Scientist: The target is homologous-pairing protein 2 homolog: NEEIASVILAYLNEKNRPYSAQDVFCNLQKQHGLGKTAVVKAMELLALEGKIKEKTYGKQKIYFADQVSPFTWNVALLCT

The starting nanobody is: QVQLVESGGGLVQPGGSLRLSCAASGFTSHIDWLYWVRQAPGKGPEWLSHMDLDDGDTKYTDSVKGRFTISRDNAKNTLYLQMNSLKPDDTAVYYCVAFSFEHGIREYWGQGTQVTVSS

Predicted structure:
């Protein structure tokens, strides 16, 4: 569902910290009446599309906003 | 016992720099991420930057990209935040937060260190 995925994406981009799928479901169910299966599927789809990041730590999957890499000081690189 | 201790805060003029430190100790679980978070008066927490301790990967929020750099001293188990080009809007209490993902998401907070950017 595009509406569910949009809500989740906005939430993760705003919070900018890691969550499990269970945490996202618990945090959003009050506002939106969402089922856990729908939330899990939406988060997996967002990760597959590259819109959020998924990382596995043992048995735990963690989801978080797609953040940028460290700043490169000088784009006019010097060979050394 | 789990302990995170921030230091290095203070008063600095706009355009100035500060380096914050976070010393981590007492952890019995594997710590997966260390994060810098700030909270300005009357606002919610802003999650600024983190390092994945397993591979050294770092991420930054848009508001601090290019100005702040997160780093770690592997030998001393200390996380740093180098803050350059400071602005009055950077005034906040800065916290170090540790995440462990082994048994759900566990987060541990330091006491915070005050950074004030003012003329």
């Amino acid at each position: 569902n595009e509406e569910i995925a949009s809500v989740i994406l906005a939430y993760l981009n705003e919070k900018n910290r890691p969550y499990s799928a269970q945490d996202v479901f618990c945090n959003l169910q009050k506002q939106h009446g969402l089922g856990k299966t729908a939330v899990v599927k939406a988060m997996e789809l967002l990760a597959l599309e590259g819109k959020i990041k998924e990382k596995t730590y043992g048995k735990q999957k963690i989801y978080f906003a797609d953040q940028v890499s460290p700043f490169t000081w000088n784009v006019a690189l010097l060979c050394t | 016992q789990v302990q995170l201790v921030e230091s290095g805060g203070g008063l600095v003029q706009p355009g100035g720099s500060l380096r914050l430190s976070c010393a981590a100790s007492g952890f019995t679980s594997h710590i997966d991420w260390l994060y810098w978070v700030r909270q300005a008066p009357g606002k919610g927490p802003e999650w600024l930057s983190h390092m994945d301790l397993d591979d050294g990967d770092t991420k930054y929020t848009d508001s601090v990209k290019g100005r702040f750099t997160i780093s770690r001293d592997n030998a001393k188990n200390t996380l740093y935040l180098q803050m350059n080009s400071l602005k009055p809007d950077d005034t906040a209490v800065y916290y170090c937060v540790a995440f462990s993902f082994e048994h759900g998401i566990r987060e541990y907070w330091g006491q915070g260190t005050q950074v004030t950017v003012s003329s």

Numbering each chain sequentially, how does the binder sit?

Colleague: In the model, the binder's W33, F99 and F101 gather around target P18, while D32, W33, D52 and F101 meet Y57 on a target strand. Binder D52 and D55 form salt bridges with target K55, and binder E107 with target R17. Binder Y35 and framework W47 hydrogen-bond to target N16. All structures and binding effects here are computed and would need confirming by experiment.

Scientist: For the first step, does D55E/T58Y in CDR2 weaken binding?

Colleague: No, predicted binding looks unaffected. The longer acid keeps the salt bridge to target K55, and binder position 58 makes no steady contact either way. We keep the starting design.

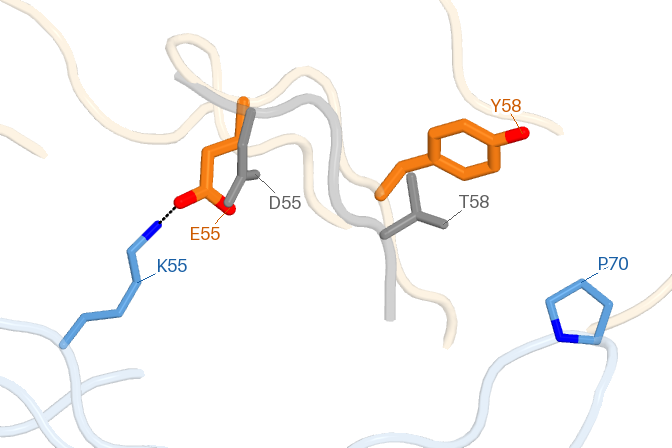
D55E/T58Y with target K55 and P70, showing old side chains in gray, new ones in orange and target residues in blue. These views use one predicted model apiece and draw its polar contacts as dashes; only those that persist from model to model count as bonds in the text.

Scientist: Does D32N in CDR1 leave binding increased, decreased or unchanged?

Colleague: Increased, by prediction, so it carries forward. Both residues rest against target Y57. A neutral amide may suit that ring better than a charge, though the contacts show no difference.

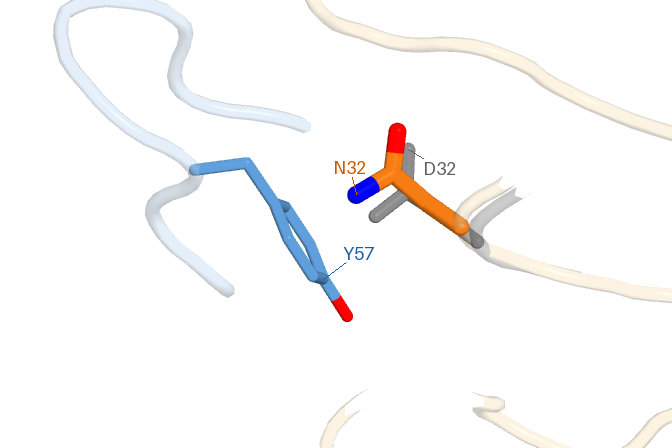
D32N with target Y57.

Scientist: Which binds more tightly, F99Y in CDR3 or the best design so far?

Colleague: The best design so far, in the prediction. Phenylalanine lies against target R17 and P18, whereas tyrosine trades R17 for W73. The binder shifts and loses its hydrogen bonds to target N16, suggesting that the added hydroxyl fits poorly.

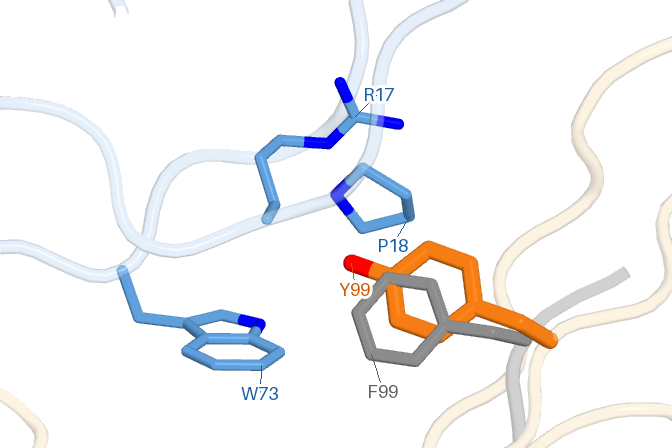
F99Y with target R17, P18 and W73, the old binder overlaid on the new pose.

Scientist: Following F101R, also in CDR3, how does the binder compare?

Colleague: It is predicted to bind far worse. The ring sits among target P18, Y57 and I62, a largely nonpolar patch that probably suits a charge badly. With arginine, no reliable binding arrangement emerges.

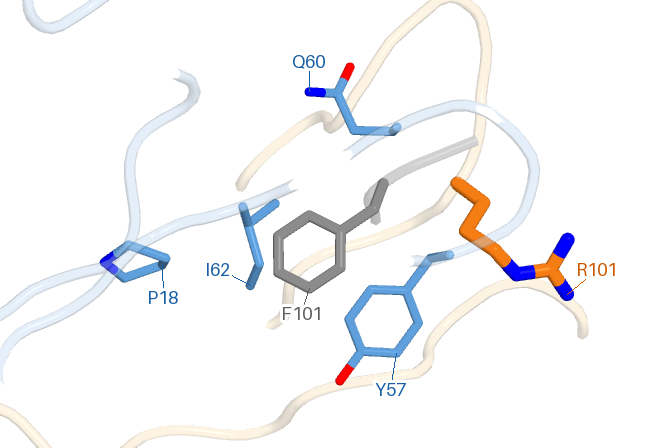
F101R overlaid on the earlier pose, with target P18, Y57, Q60 and I62.

Scientist: Does D57P in CDR2 weaken binding?

Colleague: Yes, it is expected to. In the best design so far, binder D57 also pairs with target K55. Proline loses that salt bridge and the binder moves; its constrained backbone may contribute too.

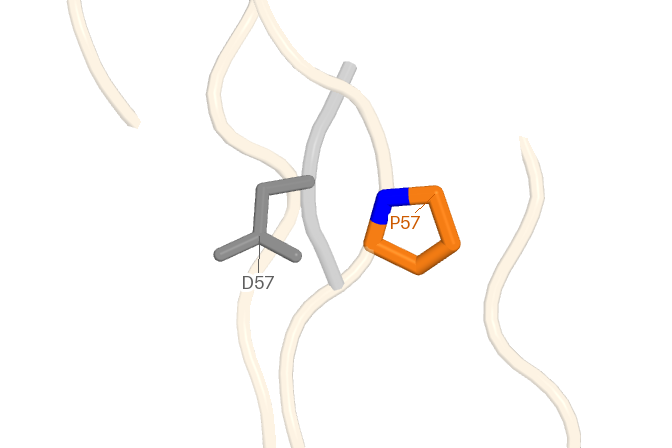
D57P, with the old binder overlaid on the new pose.

Scientist: How would you classify the effect of D52W/D57Y in CDR2?

Colleague: A large predicted decrease, with no dependable pose. Two acids that pair with target K55 become bulky rings, and binder D52 also hydrogen-bonds to target Y57. Lost charge and crowding are both plausible causes.

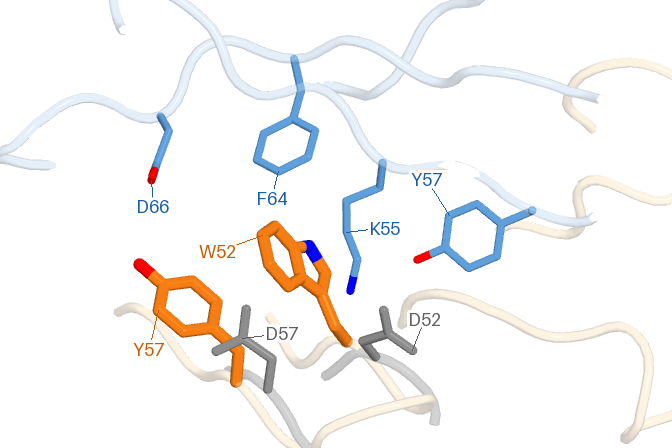
D52W/D57Y with target K55, Y57, F64 and D66.

Scientist: Which binds more tightly, F99G/F101Y or the best design so far?

Colleague: The best design so far, by a wide computed margin. One ring covering target P18 disappears and the other gains a hydroxyl. The variant's placement is uncertain, and I can't separate the two effects.

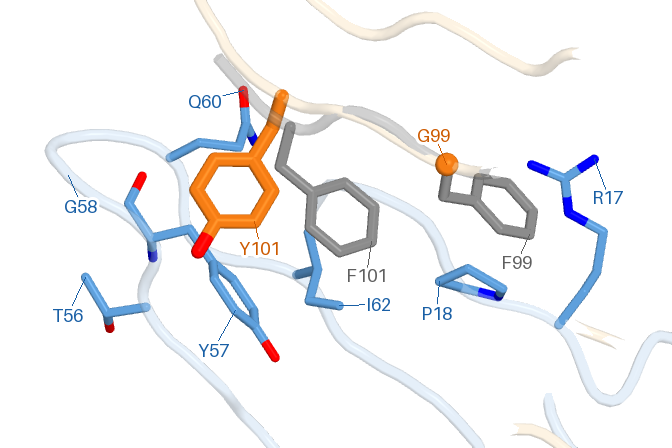
F99G/F101Y overlaid on the earlier pose, with target R17, P18, T56, Y57, G58, Q60 and I62.

Scientist: How does the binder compare after Y35N/D52T, in CDR1 and CDR2?

Colleague: Its predicted binding is worse. Binder position 35 gives up its hydrogen bond to the backbone of target N16 and meets target W73 as the pose shifts. Threonine hydrogen-bonds to target K55, but lacks aspartate's salt bridge and its bond to target Y57.

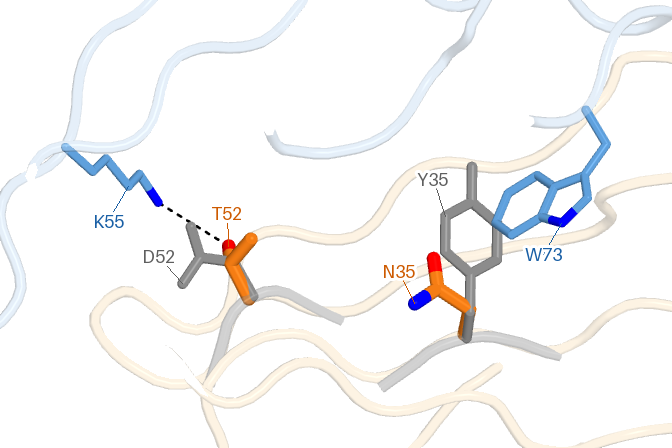
Y35N/D52T with target K55 and W73, the old binder overlaid on the new pose.

Scientist: Does D54T in CDR2 weaken binding?

Colleague: No, it is predicted to strengthen it, and we keep it. Either residue only grazes target Y57, but binder E102 now settles against that ring. The benefit may be indirect.

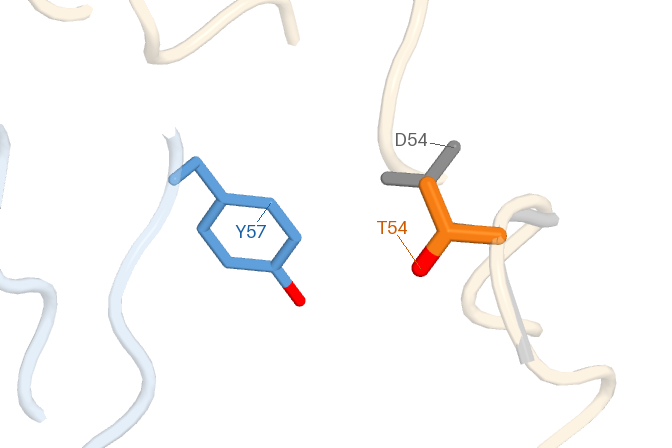
D54T with target Y57.

Scientist: Is binding increased, decreased or unchanged with F99L/F101E?

Colleague: Sharply decreased in the model, which finds no convincing pose. Both CDR3 rings beside target P18 go, and an acid replaces the one against target Y57 and I62. That plausibly costs nonpolar packing.

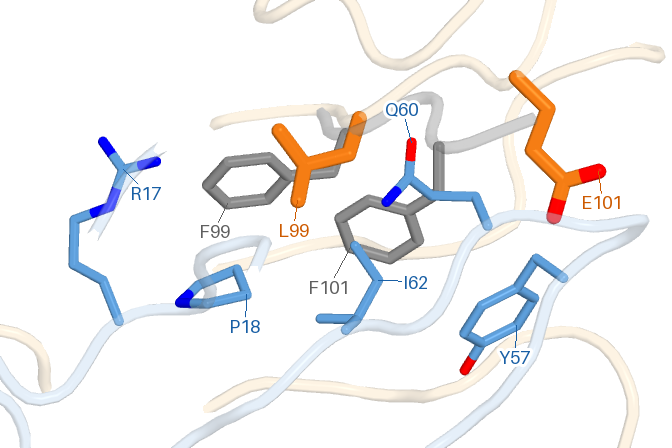
F99L/F101E overlaid on the earlier pose, with target R17, P18, Y57, Q60 and I62.

Scientist: Which binds more tightly, W33L/D57E, in CDR1 and CDR2, or the best design so far?

Colleague: The variant is predicted to, and takes over. Leucine gives up tryptophan's hydrogen bond to target Y57 but nestles against target P18, Y57 and F64. Glutamate keeps the bridge to target K55. Binder Y35 trades its hydrogen bond for packing on target P18, and binder F101 exchanges P18 for target Q60. The fit may be snugger, but neither replacement can be credited alone.

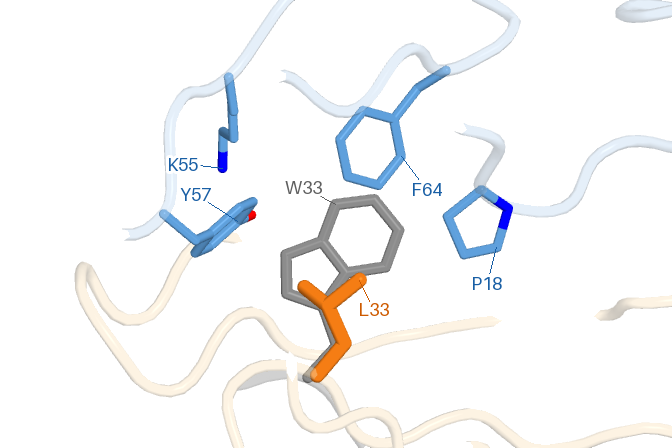
W33L with target P18, K55, Y57 and F64.

Scientist: Following I105T in CDR3, how does the binder compare?

Colleague: It is expected to bind comparably, so isoleucine stays. By now that side chain only brushes target S20, D23, Q60 and I62. Threonine adds a hydrogen bond to target D23, perhaps merely replacing bonds to water.

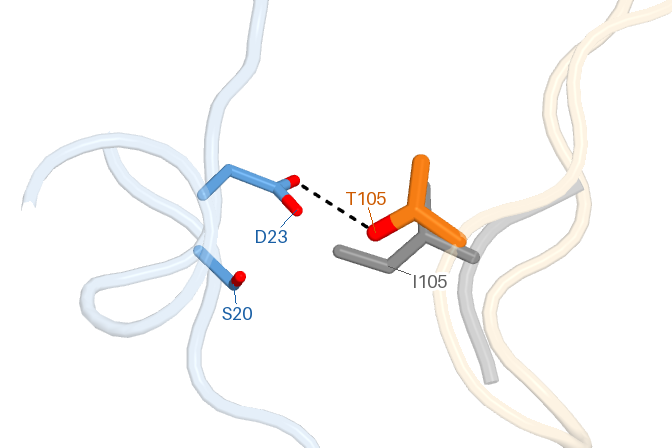
I105T with target S20 and D23, the old binder overlaid on the new pose.

Scientist: Does Y35S/D52N weaken binding?

Colleague: Yes, greatly, according to the prediction. Serine loses tyrosine's contact with target P18. Asparagine keeps the hydrogen bond to target Y57 but cannot form a salt bridge with target K55. New backbone hydrogen bonds from CDR3 to target Q60 apparently don't compensate.

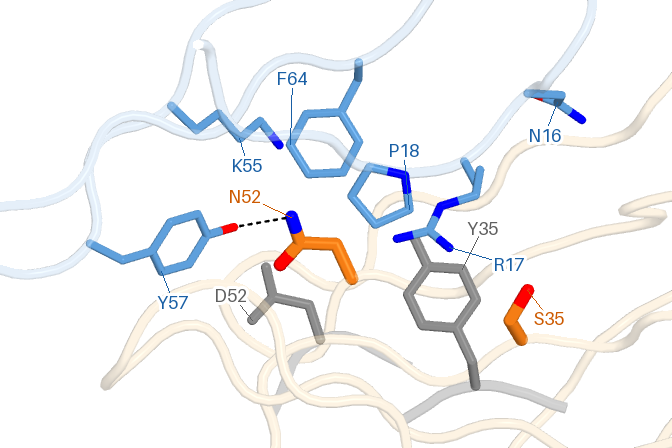
Y35S/D52N with target N16, R17, P18, K55, Y57 and F64.

Scientist: How would you classify Y35E?

Colleague: As a large computed decrease. Glutamate hardly reaches target P18, and binder W47 loses its backbone hydrogen bond to target N16 and its contact with target R17. This single replacement suggests that the ring supports both itself and its neighbour against the target loop.

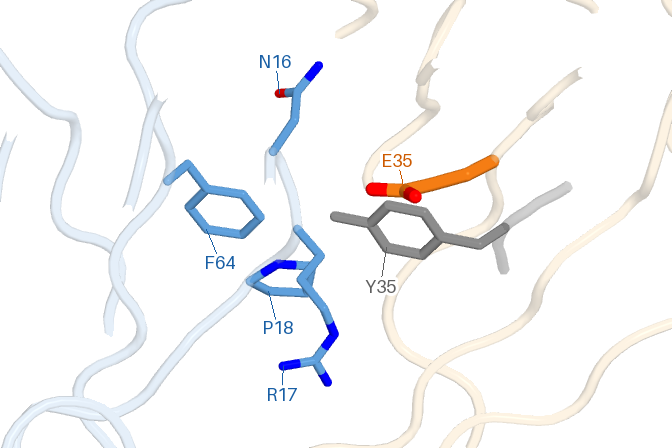
Y35E with target N16, R17, P18 and F64.

Scientist: Which binds more tightly, D55Y/S100E, in CDR2 and CDR3, or the best design so far?

Colleague: The variant, by prediction, so both replacements carry forward. Tyrosine gives up a salt bridge but lies along target K55, T56 and Y57, hydrogen-bonding to the backbone of T56. Binder position 100 has no steady contact before or after. Broader coverage of the strand is a plausible explanation, though this step doesn't isolate it.

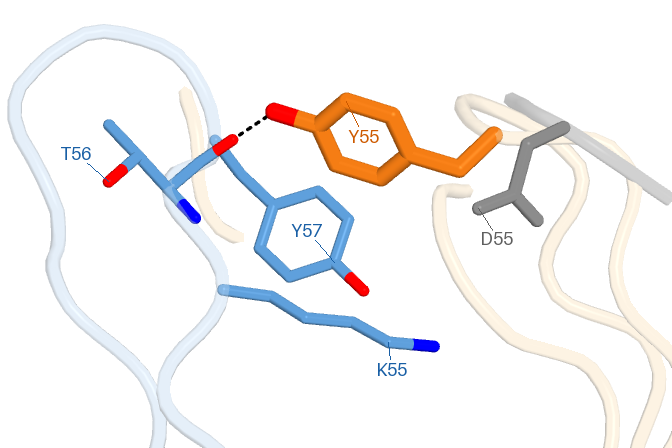
D55Y with target K55, T56 and Y57.

Scientist: Following N32W/Y55N, how does the binder compare?

Colleague: It is modelled to bind worse. Tryptophan touches target Y57 as asparagine does, while the smaller residue at binder position 55 only skims target K55, losing the strand packing and hydrogen bond. Binder E57 also switches from target K55 to K53.

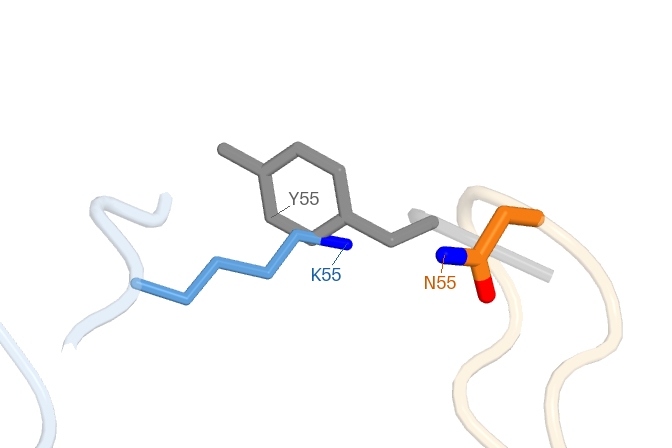
Y55N with target K55, the old binder overlaid on the new pose.

Scientist: Does Y35E/E107I weaken binding?

Colleague: Yes, severely in the prediction, leaving no trustworthy pose. It removes the ring against target P18 and CDR3's salt bridge to target R17. Y35E is already very costly alone, so this says little about binder E107.

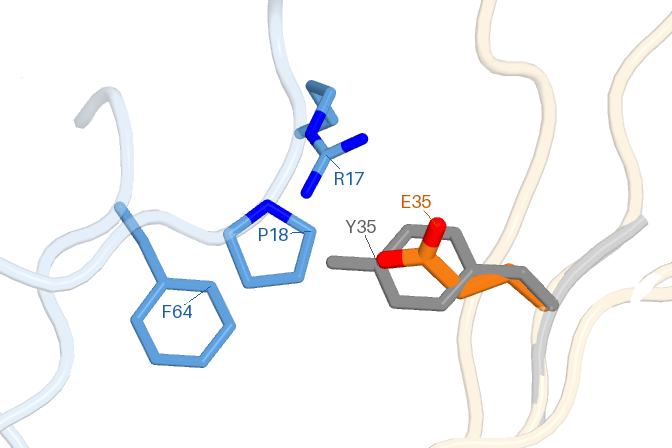
Y35E overlaid on the earlier pose, with target R17, P18 and F64.

Scientist: Does D52G leave binding increased, decreased or unchanged?

Colleague: Greatly decreased, by prediction, and the binder can't be placed reliably. Aspartate links target K55 and Y57 through a salt bridge and a hydrogen bond. Glycine offers neither and may loosen the loop.

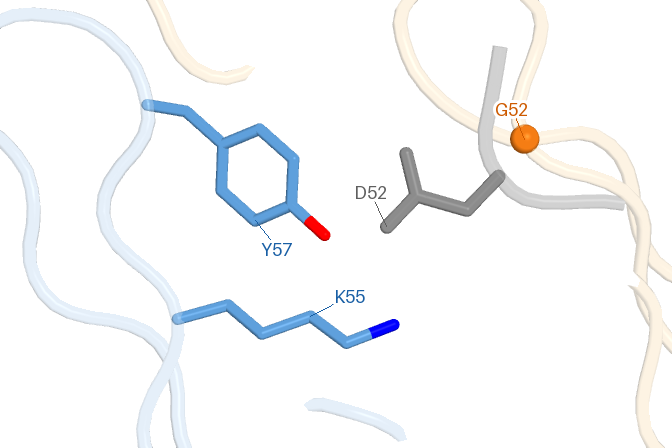
D52G overlaid on the earlier pose, with target K55 and Y57.

Scientist: Which binds more tightly, Y55N/I105S or the best design so far?

Colleague: The best design so far has a large predicted advantage. Asparagine loses tyrosine's hold on the target strand. Binder I105 now rests on target Q60, while serine only brushes target D23 and Q60. Both losses may contribute.

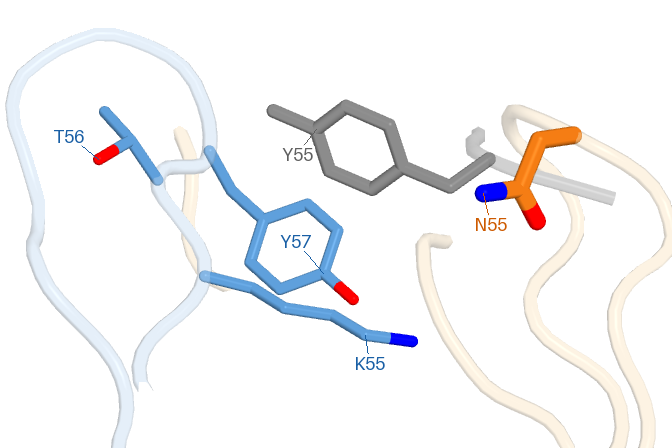
Y55N with target K55, T56 and Y57.

Scientist: Which design is best overall?

Colleague: The one carrying D32N/W33L/D54T/D55Y/D57E/S100E. It has a confidently modelled interface and is predicted to bind far better than the start. Its sequence is: QVQLVESGGGLVQPGGSLRLSCAASGFTSHINLLYWVRQAPGKGPEWLSHMDLTYGETKYTDSVKGRFTISRDNAKNTLYLQMNSLKPDDTAVYYCVAFEFEHGIREYWGQGTQVTVSS

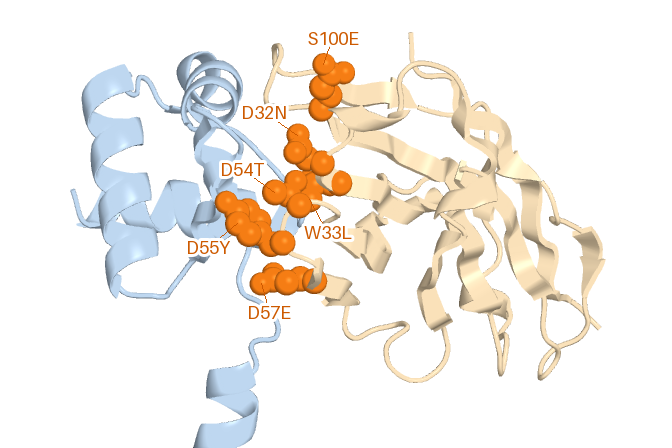
The final complex, with the target pale blue, the binder pale orange and side chains that differ from the start as orange spheres.

Scientist: What does this target want from a binder?

Colleague: The predictions favor nonpolar and aromatic cover over target P18, Y57, I62 and F64, supplied by binder L33, Y35, F99 and F101. They favor acids facing target K55, especially binder D52, supported by an acid at 57. Near target Y57 they prefer neutral residues at binder positions 32 and 54, and probably tyrosine at 55. Binder W47 and E107 hold the target's N16 and R17 region, though neither is changed alone.

The predictions argue against charge at binder positions 35 and 101, a hydroxyl on the ring at 99, proline at 57 and removing the acid at 52. An extra hydrogen bond at the edge, as at binder position 105, brings no evident gain.